# Fitting a nanobody to ribosomal protein eS24

How can a binder cover a surface where greasy side chains sit beside charged ones and an exposed strand offers backbone hydrogen bonds? This site on small ribosomal subunit protein eS24, from Thermoproteota, poses that problem.

Target sequence: MPADVLEMLRPKNAKKLNVDLGEGYEFYIVRDWYNPLIKRREIDAVILHVGKSTPSRMKLRIKVAEALGVDAKRVYIRKVLSEYGVGRSKVEIHVYDTPERALQFEPKHIIERNKLPEEMEE

Starting nanobody: QVQLVESGGGLVQAGGSLRLSCAASGSISSFNAVGWYRQAPGKQRELVAVIFSDGSRWYADSVEGRSTISSDNAKNTVYLQLSSLKPEDTAVYYCNAARRRDDLDYPGDEYWGQGTQVTVSS

Computed backbone of the complex, before any changes:
Amino acid sequence: MPADVLEMLRPKNAKKLNVDLGEGYEFYIVRDWYNPLIKRREIDAVILHVGKSTPSRMKLRIKVAEALGVDAKRVYIRKVLSEYGVGRSKVEIHVYDTPERALQFEPKHIIERNKLPEEMEE
Amino acid sequence: QVQLVESGGGLVQAGGSLRLSCAASGSISSFNAVGWYRQAPGKQRELVAVIFSDGSRWYADSVEGRSTISSDNAKNTVYLQLSSLKPEDTAVYYCNAARRRDDLDYPGDEYWGQGTQVTVSS
Repeated sequence: MPADVLEMLRPKNAKKLNVDLGEGYEFYIVRDWYNPLIKRREIDAVILHVGKSTPSRMKLRIKVAEALGVDAKRVYIRKVLSEYGVGRSKVEIHVYDTPERALQFEPKHIIERNKLPEEMEE
Repeated sequence: QVQLVESGGGLVQAGGSLRLSCAASGSISSFNAVGWYRQAPGKQRELVAVIFSDGSRWYADSVEGRSTISSDNAKNTVYLQLSSLKPEDTAVYYCNAARRRDDLDYPGDEYWGQGTQVTVSS
């Protein structure tokens, strides 16, 4: 991919976060806010992955948690919206103060879609 | 700087009702979330109810079915109607509000009222 095309794809007014998704991936925070009433951080992000597949929800959950230095059970990937043919995805992420708070507030279908292998046996 | 002032607390018999008010010195519609916490003697503060800027609402299990949170934007006031009151509802009730000013406004703004006492006698 030519460097000028990559620059055009990068979001403006964003904070790059080092999320280890593999070679060819870049992760940018474009909205970041903490809701103190429900103890939840709300992140909108953009992933650049030209020529690479959209990261799975499970991989995102684990790797975002590692990048933020938090327990993966506190992190929930709500939406992954890929821009067809462009190699760019928009991601909505919730990070709760505790795993218990997440189970209290996150819709059940989101909890189910974010289950880690060990959580699936419970 | 926004001020939140609670009112409507007091002494009430079990089975009774109260309406708590949280008046804001600024526009209530500017907040992403407004809600109520309560703290009983010797207990940790717990979230009771929240109204979000999109009009959605959340209630703790302990008050589900016997409480209603609502807003009156013209009066810049949020209400918590409590009915079928129990001695266990005895607590100081605090109004709490949160606002995101920018897309990258982590952690954002948080405001608290001074609290209003609710005492439920048997």

The structures are computed rather than measured, as is every verdict on whether binding strengthens, weakens or holds. Numbering runs sequentially along each chain, without an antibody scheme. Each mutant is built from and compared with the incumbent, the best design so far.

## 1. A33S+F52L

Problem: What does A33S+F52L, in the binding loops CDR1 and CDR2, do?

Solution: Predicted affinity is lower. In the incumbent, Ala33 grazes the target's Asn35 and Leu37, and Phe52 rests against target Ile38. The mutant cannot be placed reliably. Leucine may cover Ile38 less well than a ring does, but the polar serine could also be responsible.

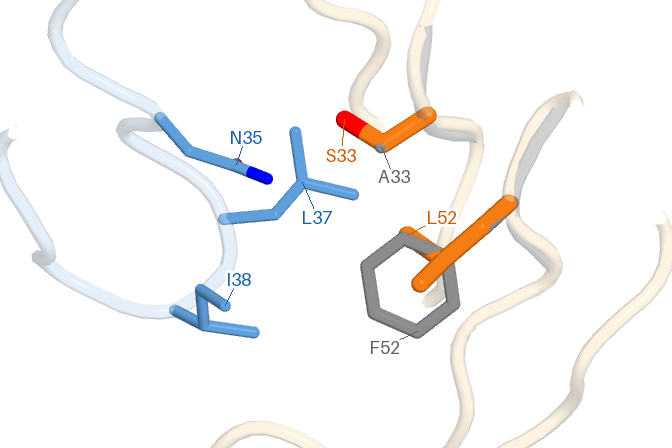
A33S+F52L overlaid on the incumbent's pose, with old side chains gray, new ones orange, and target Asn35, Leu37 and Ile38 blue. These views use one predicted model apiece and draw its polar contacts as dashes; the text follows the consensus of the predictions, so the two can differ.

## 2. V34W+L104T

Problem: How does V34W+L104T fare, enlarging a CDR1 residue and shrinking one in CDR3?

Solution: By the model, it is far less likely to bind. The incumbent's Val34 skims target Leu37, while its Leu104 lies against target Val30 and Arg31. No dependable pose emerges, so crowding by tryptophan and lost hydrophobic cover with threonine both remain conjectures.

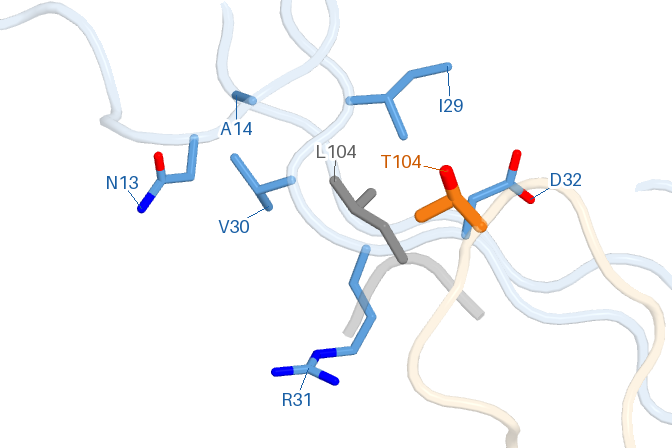
L104T, with target residues including Ile29, Val30 and Arg31.

## 3. W58D+A97G

Problem: What follows from W58D+A97G, in CDR2 and CDR3?

Solution: Predicted affinity is much lower. Binder Trp58 normally covers the target's helical Gln104 and Phe105, and Ala97 just reaches target Leu37. The new contacts are uncertain. A small, charged aspartate seems a poor partner for phenylalanine, and glycine may loosen the base of CDR3.

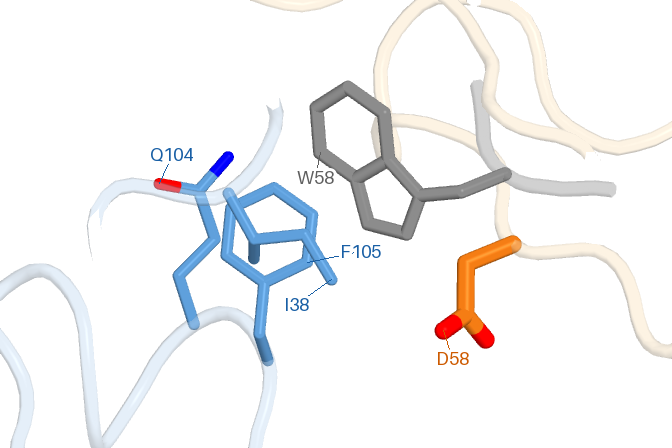
W58D beside target Ile38, Gln104 and Phe105.

## 4. R100Y+Y106M

Problem: R100Y+Y106M adds one ring to CDR3 and removes another. What is the effect?

Solution: Binding becomes far less likely in the model. The incumbent's Arg100 meets target Trp33 and the like-charged Arg31, and its Tyr106 spreads across target Asp32, Trp33, Tyr34 and Arg41. Any relief from repulsion is apparently outweighed, though the mutant has no trustworthy pose to show how.

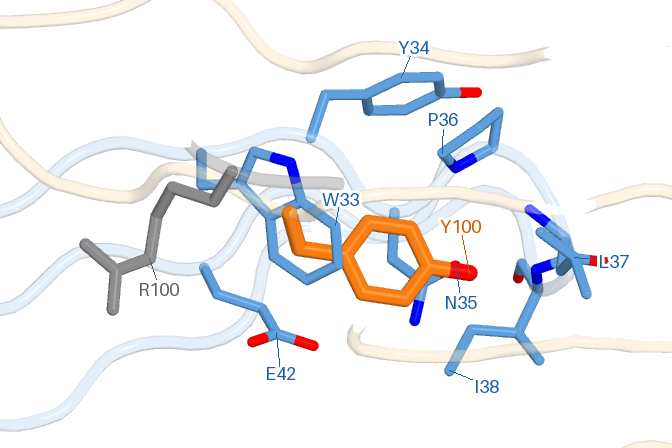
R100Y overlaid on the incumbent's pose, with target residues including Trp33, Tyr34 and Pro36.

## 5. S56T+D102S

Problem: Does S56T+D102S, in CDR2 and CDR3, make a difference?

Solution: Predicted affinity is higher, and this mutant becomes the incumbent. Neither position keeps a lasting contact with the target, before or after. The pair adds a methyl group and removes a negative charge, but the contacts do not explain the gain.

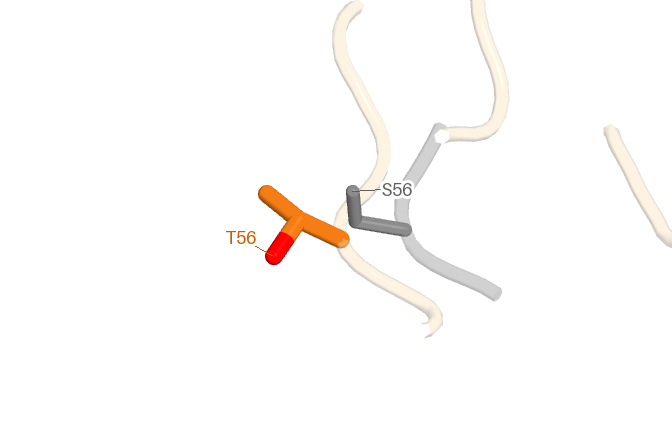
S56T, with no target residue near enough to draw.

## 6. G35P+D105L

Problem: What happens with G35P+D105L, in CDR1 and CDR3?

Solution: The model finds it much less likely to bind. In the incumbent, Gly35 brushes target Leu37, and Asp105 hydrogen-bonds to target Asp32, backbone to backbone. The mutant's placement is unresolved. Proline restricts the backbone and may distort the fold, while leucine might rearrange CDR3.

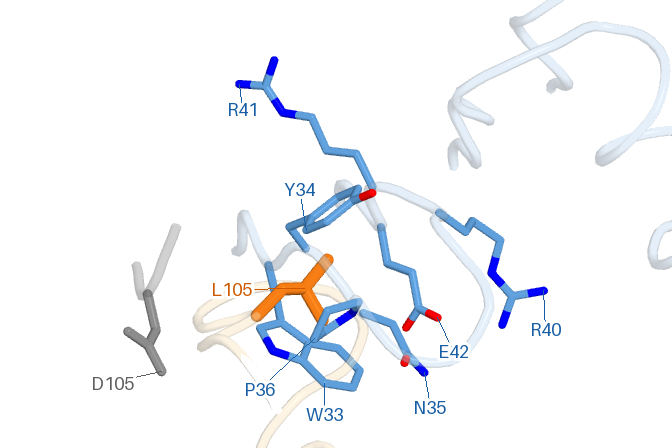
D105L overlaid on the incumbent's pose, with target residues including Tyr34, Arg40 and Arg41.

## 7. V34I

Problem: What does a single extra carbon in CDR1, V34I, do?

Solution: Predicted affinity is essentially unchanged, so the incumbent stays. Valine and isoleucine both make only glancing contact with target Leu37. Their similar branched, hydrophobic shapes probably make them interchangeable here.

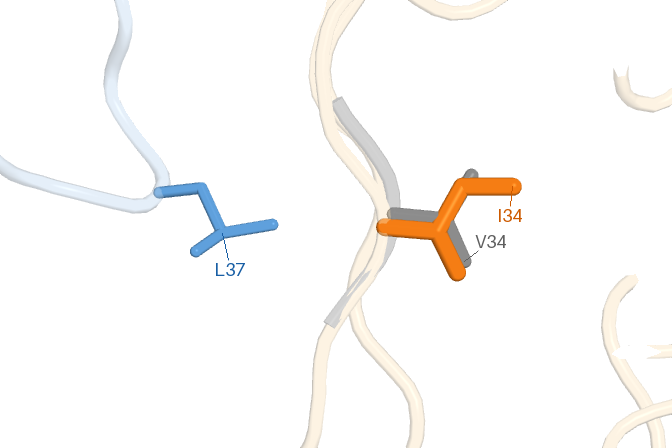
V34I beside target Leu37.

## 8. P107E

Problem: P107E replaces a rigid CDR3 residue with a flexible, acidic one. How does it compare?

Solution: It is far more likely to bind, by the model, and takes over as incumbent. Pro107 only grazes target Tyr34, and Glu107 only grazes Trp33 and Tyr34. Larger changes occur elsewhere: binder Ala98 now leans on target Trp33, binder Arg99 gains a backbone hydrogen bond to that residue, and binder Leu104 reaches target Ala14. The backbone bond from binder Asp105 to target Asp32 disappears.

Removing proline plausibly lets the loop settle differently along the strand, although the added charge may also suit this arginine-rich site.

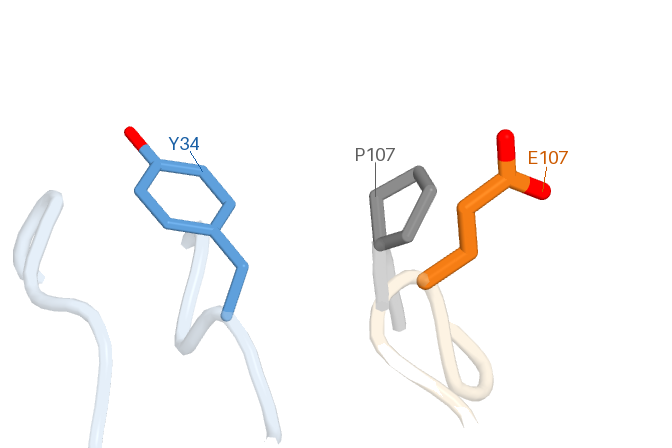
P107E beside target Tyr34.

## 9. R99F+E107Y

Problem: What if two charged CDR3 residues turn aromatic, in R99F+E107Y?

Solution: Predicted affinity falls. Phe99 only brushes target Trp33, lacking the backbone hydrogen bond of Arg99, and Tyr107 loses the light contact Glu107 has with target Trp33 and Tyr34. Neither ring appears to find a surface to cover.

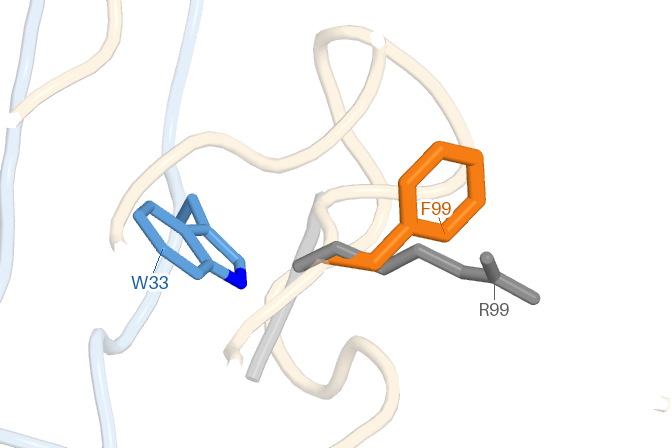
R99F beside target Trp33.

## 10. D103G

Problem: What comes of removing a CDR3 side chain with D103G?

Solution: By the model, binding is about as likely as before, and the incumbent remains. Asp103 lies against target Arg31 and forms a salt bridge with it. Glycine gives up both interactions but preserves the backbone hydrogen bond to target Asp32. Elsewhere, binder Val50 gains contact with target Ile38, and binder Arg99 loses its bond to target Trp33. The salt bridge seems dispensable, perhaps because pairing charges costs them favorable contact with water.

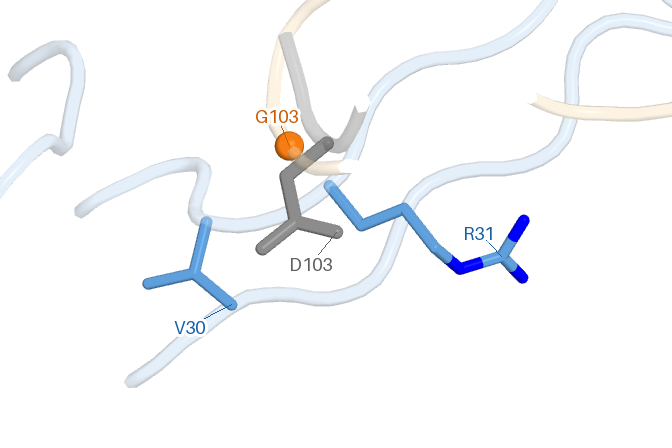
D103G beside target Val30 and Arg31.

## 11. N32L+R100K

Problem: How does N32L+R100K, in CDR1 and CDR3, turn out?

Solution: Its predicted affinity is far lower. Both positions still lie against target Trp33, Lys100 keeps a positive charge near target Arg31, and binder Ala33 gains contact with target Leu37. These contacts do not account for the drop. The flat, polar ends of asparagine and arginine may matter, but their roles cannot be separated.

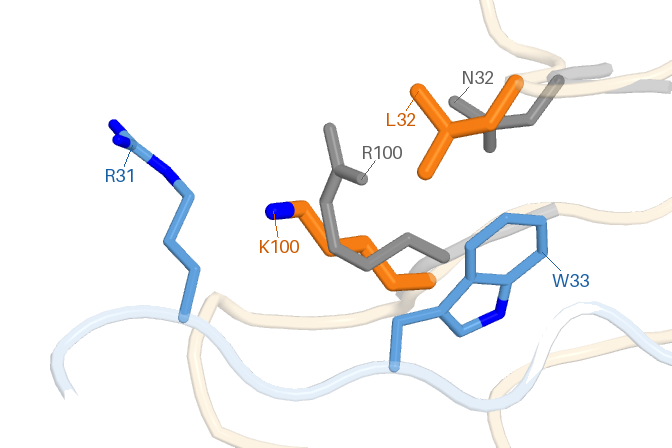
N32L+R100K beside target Arg31 and Trp33.

## 12. D103T+Y106L

Problem: Where does D103T+Y106L, within CDR3, leave the design?

Solution: The mutant is much less likely to bind, according to the model. Thr103 keeps its backbone bond to target Asp32 but cannot form the salt bridge with Arg31. Leu106, like tyrosine, meets target Tyr34 and Arg41 and bonds to the Tyr34 backbone, while binder Arg99 loses its bond to target Trp33. Since D103G sheds the same salt bridge and Arg99 bond harmlessly, suspicion falls on the missing ring, though threonine's branching could also hurt.

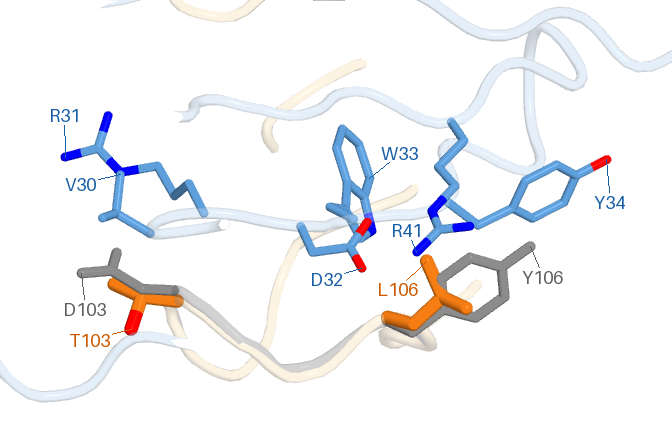
D103T+Y106L, with target residues including Arg31, Asp32, Tyr34 and Arg41.

## 13. S102G+D103G

Problem: What do adjacent CDR3 glycines, S102G+D103G, bring?

Solution: Predicted affinity rises, making this the incumbent. Position 102 has no stable target contact either way. Gly103 retains the backbone bond to target Asp32 without the salt bridge, and binder Leu104 loses contact with target Arg31. Because D103G alone is neutral, the gain points to S102G, by itself or with its neighbor. Glycines may ease a turn in the loop.

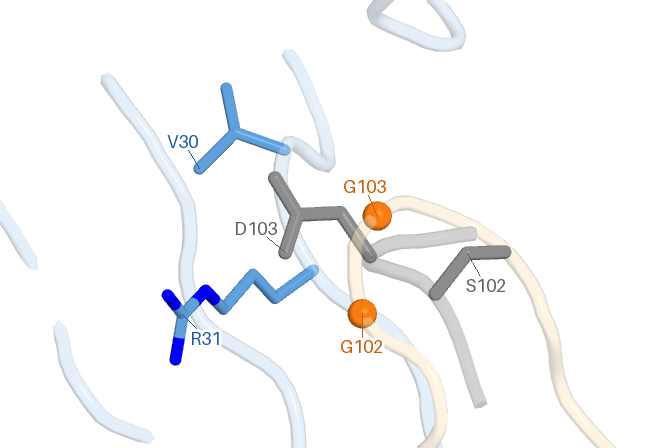
S102G+D103G, with target Val30 and Arg31.

## 14. R100T+L104A

Problem: What results when R100T+L104A shortens two CDR3 side chains?

Solution: The model rates binding as far less likely. Thr100 still meets target Trp33 and removes the like charge near Arg31. Leu104, however, nestles among target Ala14, Lys15, Ile29 and Val30, whereas alanine scarcely reaches Val30 and Asp32. Uncovering that largely hydrophobic patch is a plausible cost, despite a new backbone bond from binder Tyr106 to target Asp32.

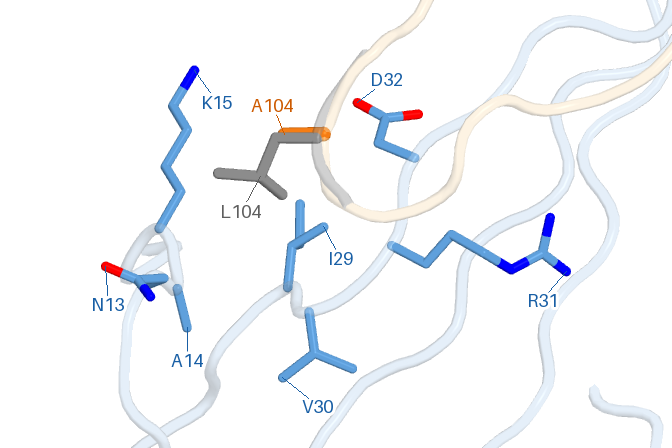
L104A, with target residues including Ala14, Lys15, Ile29 and Val30.

## 15. V34A+R99T

Problem: How do smaller residues in CDR1 and CDR3, V34A+R99T, perform?

Solution: They give lower predicted affinity. Before and after, position 34 just skims target Leu37 and position 99 target Trp33. Yet the binder's Leu47 and Val50 both lose their hold on Leu37, suggesting an indirect disturbance of the hydrophobic cluster around it.

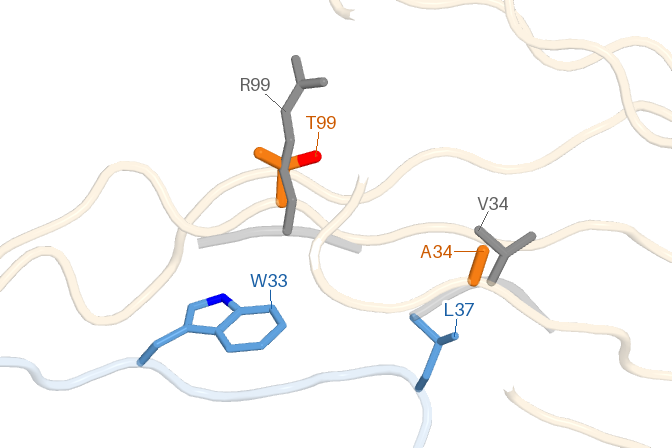
V34A+R99T, with target Trp33 and Leu37.

## 16. N32D+G108Y

Problem: N32D+G108Y puts a charge in CDR1 and a ring in CDR3. Which way does it go?

Solution: Predicted affinity drops steeply. Asp32 of the binder stays against target Trp33, and Tyr108 covers target Trp33, Tyr34 and Pro36, where glycine hardly reaches Trp33. Other contacts also appear, but binder Leu47 leaves target Leu37, and binder Gly103 loses its backbone bond to target Asp32. The ring may displace the loop, or aspartate may sit poorly against tryptophan.

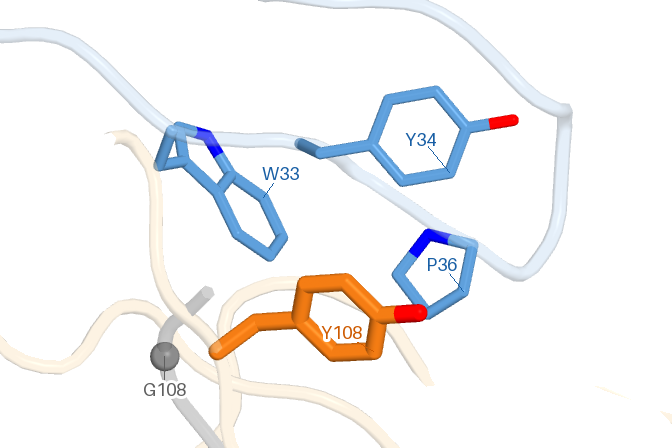
G108Y beside target Trp33, Tyr34 and Pro36.

## 17. R100T+G103N

Problem: What is the verdict on R100T+G103N, in CDR3?

Solution: It is less likely to bind, by the model. Thr100 keeps contact with target Trp33 without the repulsion, and Asn103 keeps the backbone bond to target Asp32. Binder Leu104 regains target Arg31, and binder Tyr106 adds a backbone bond to target Asp32, so the contacts leave the loss unexplained. The setback is milder than with R100T+L104A, which supports a role for Leu104.

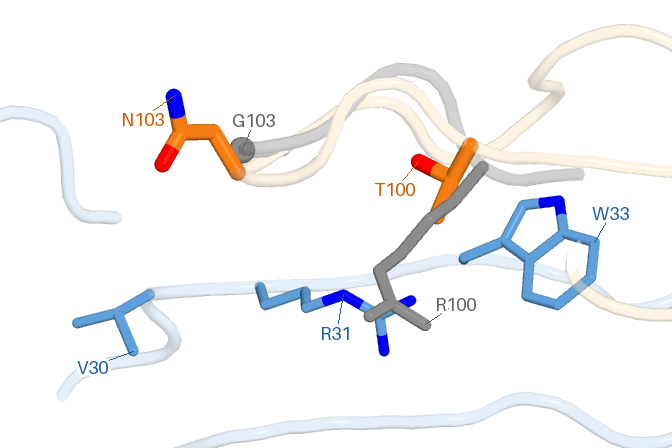
R100T+G103N, with target Val30, Arg31 and Trp33.

## What the target wants

The best design is mutant 13, which carries S56T+D102G+D103G+P107E relative to the start. Its predicted affinity is far higher than the starting nanobody's, and its interface is modelled with confidence.

Final sequence: QVQLVESGGGLVQAGGSLRLSCAASGSISSFNAVGWYRQAPGKQRELVAVIFSDGTRWYADSVEGRSTISSDNAKNTVYLQLSSLKPEDTAVYYCNAARRRGGLDYEGDEYWGQGTQVTVSS

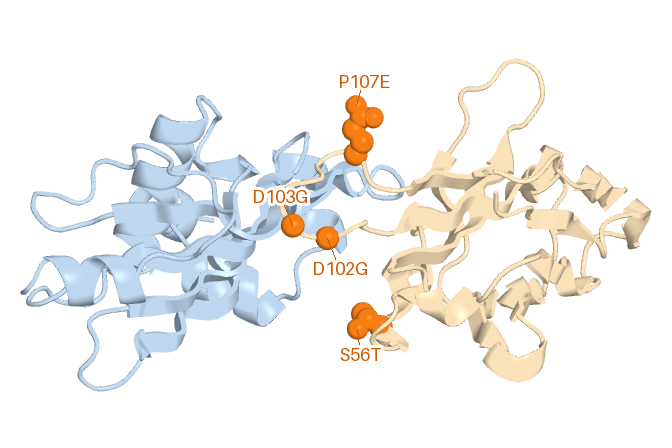
The final complex, with the target pale blue, the binder pale orange and side chains that differ from the start as orange spheres.

The predictions favor a largely hydrophobic face, built from binder Leu47, Val50, Phe52 and Trp58, over target Leu37, Ile38 and Phe105. Binder Tyr37 and Trp58 add hydrogen bonds to the target backbone at Leu37 and Gln104, respectively.

They also favor a CDR3 that follows the target's strand, with backbone bonds from Gly103 to target Asp32 and from Tyr106 to target Tyr34. Leucine at binder position 104, an aromatic ring at 106, and Asn32 and Arg100 beside target Trp33 all appear worth keeping, although that evidence comes from paired substitutions. Glutamate in place of proline at 107 is the clearest single predicted gain, and the glycine pair at 102 and 103 is preferred too.

The predictions discourage combinations that shrink the large contact residues, put bulky rings at 34 or 108, or place proline at 35. Their gains come mainly at positions with little direct contact, probably by helping the loop present the side chains it already has.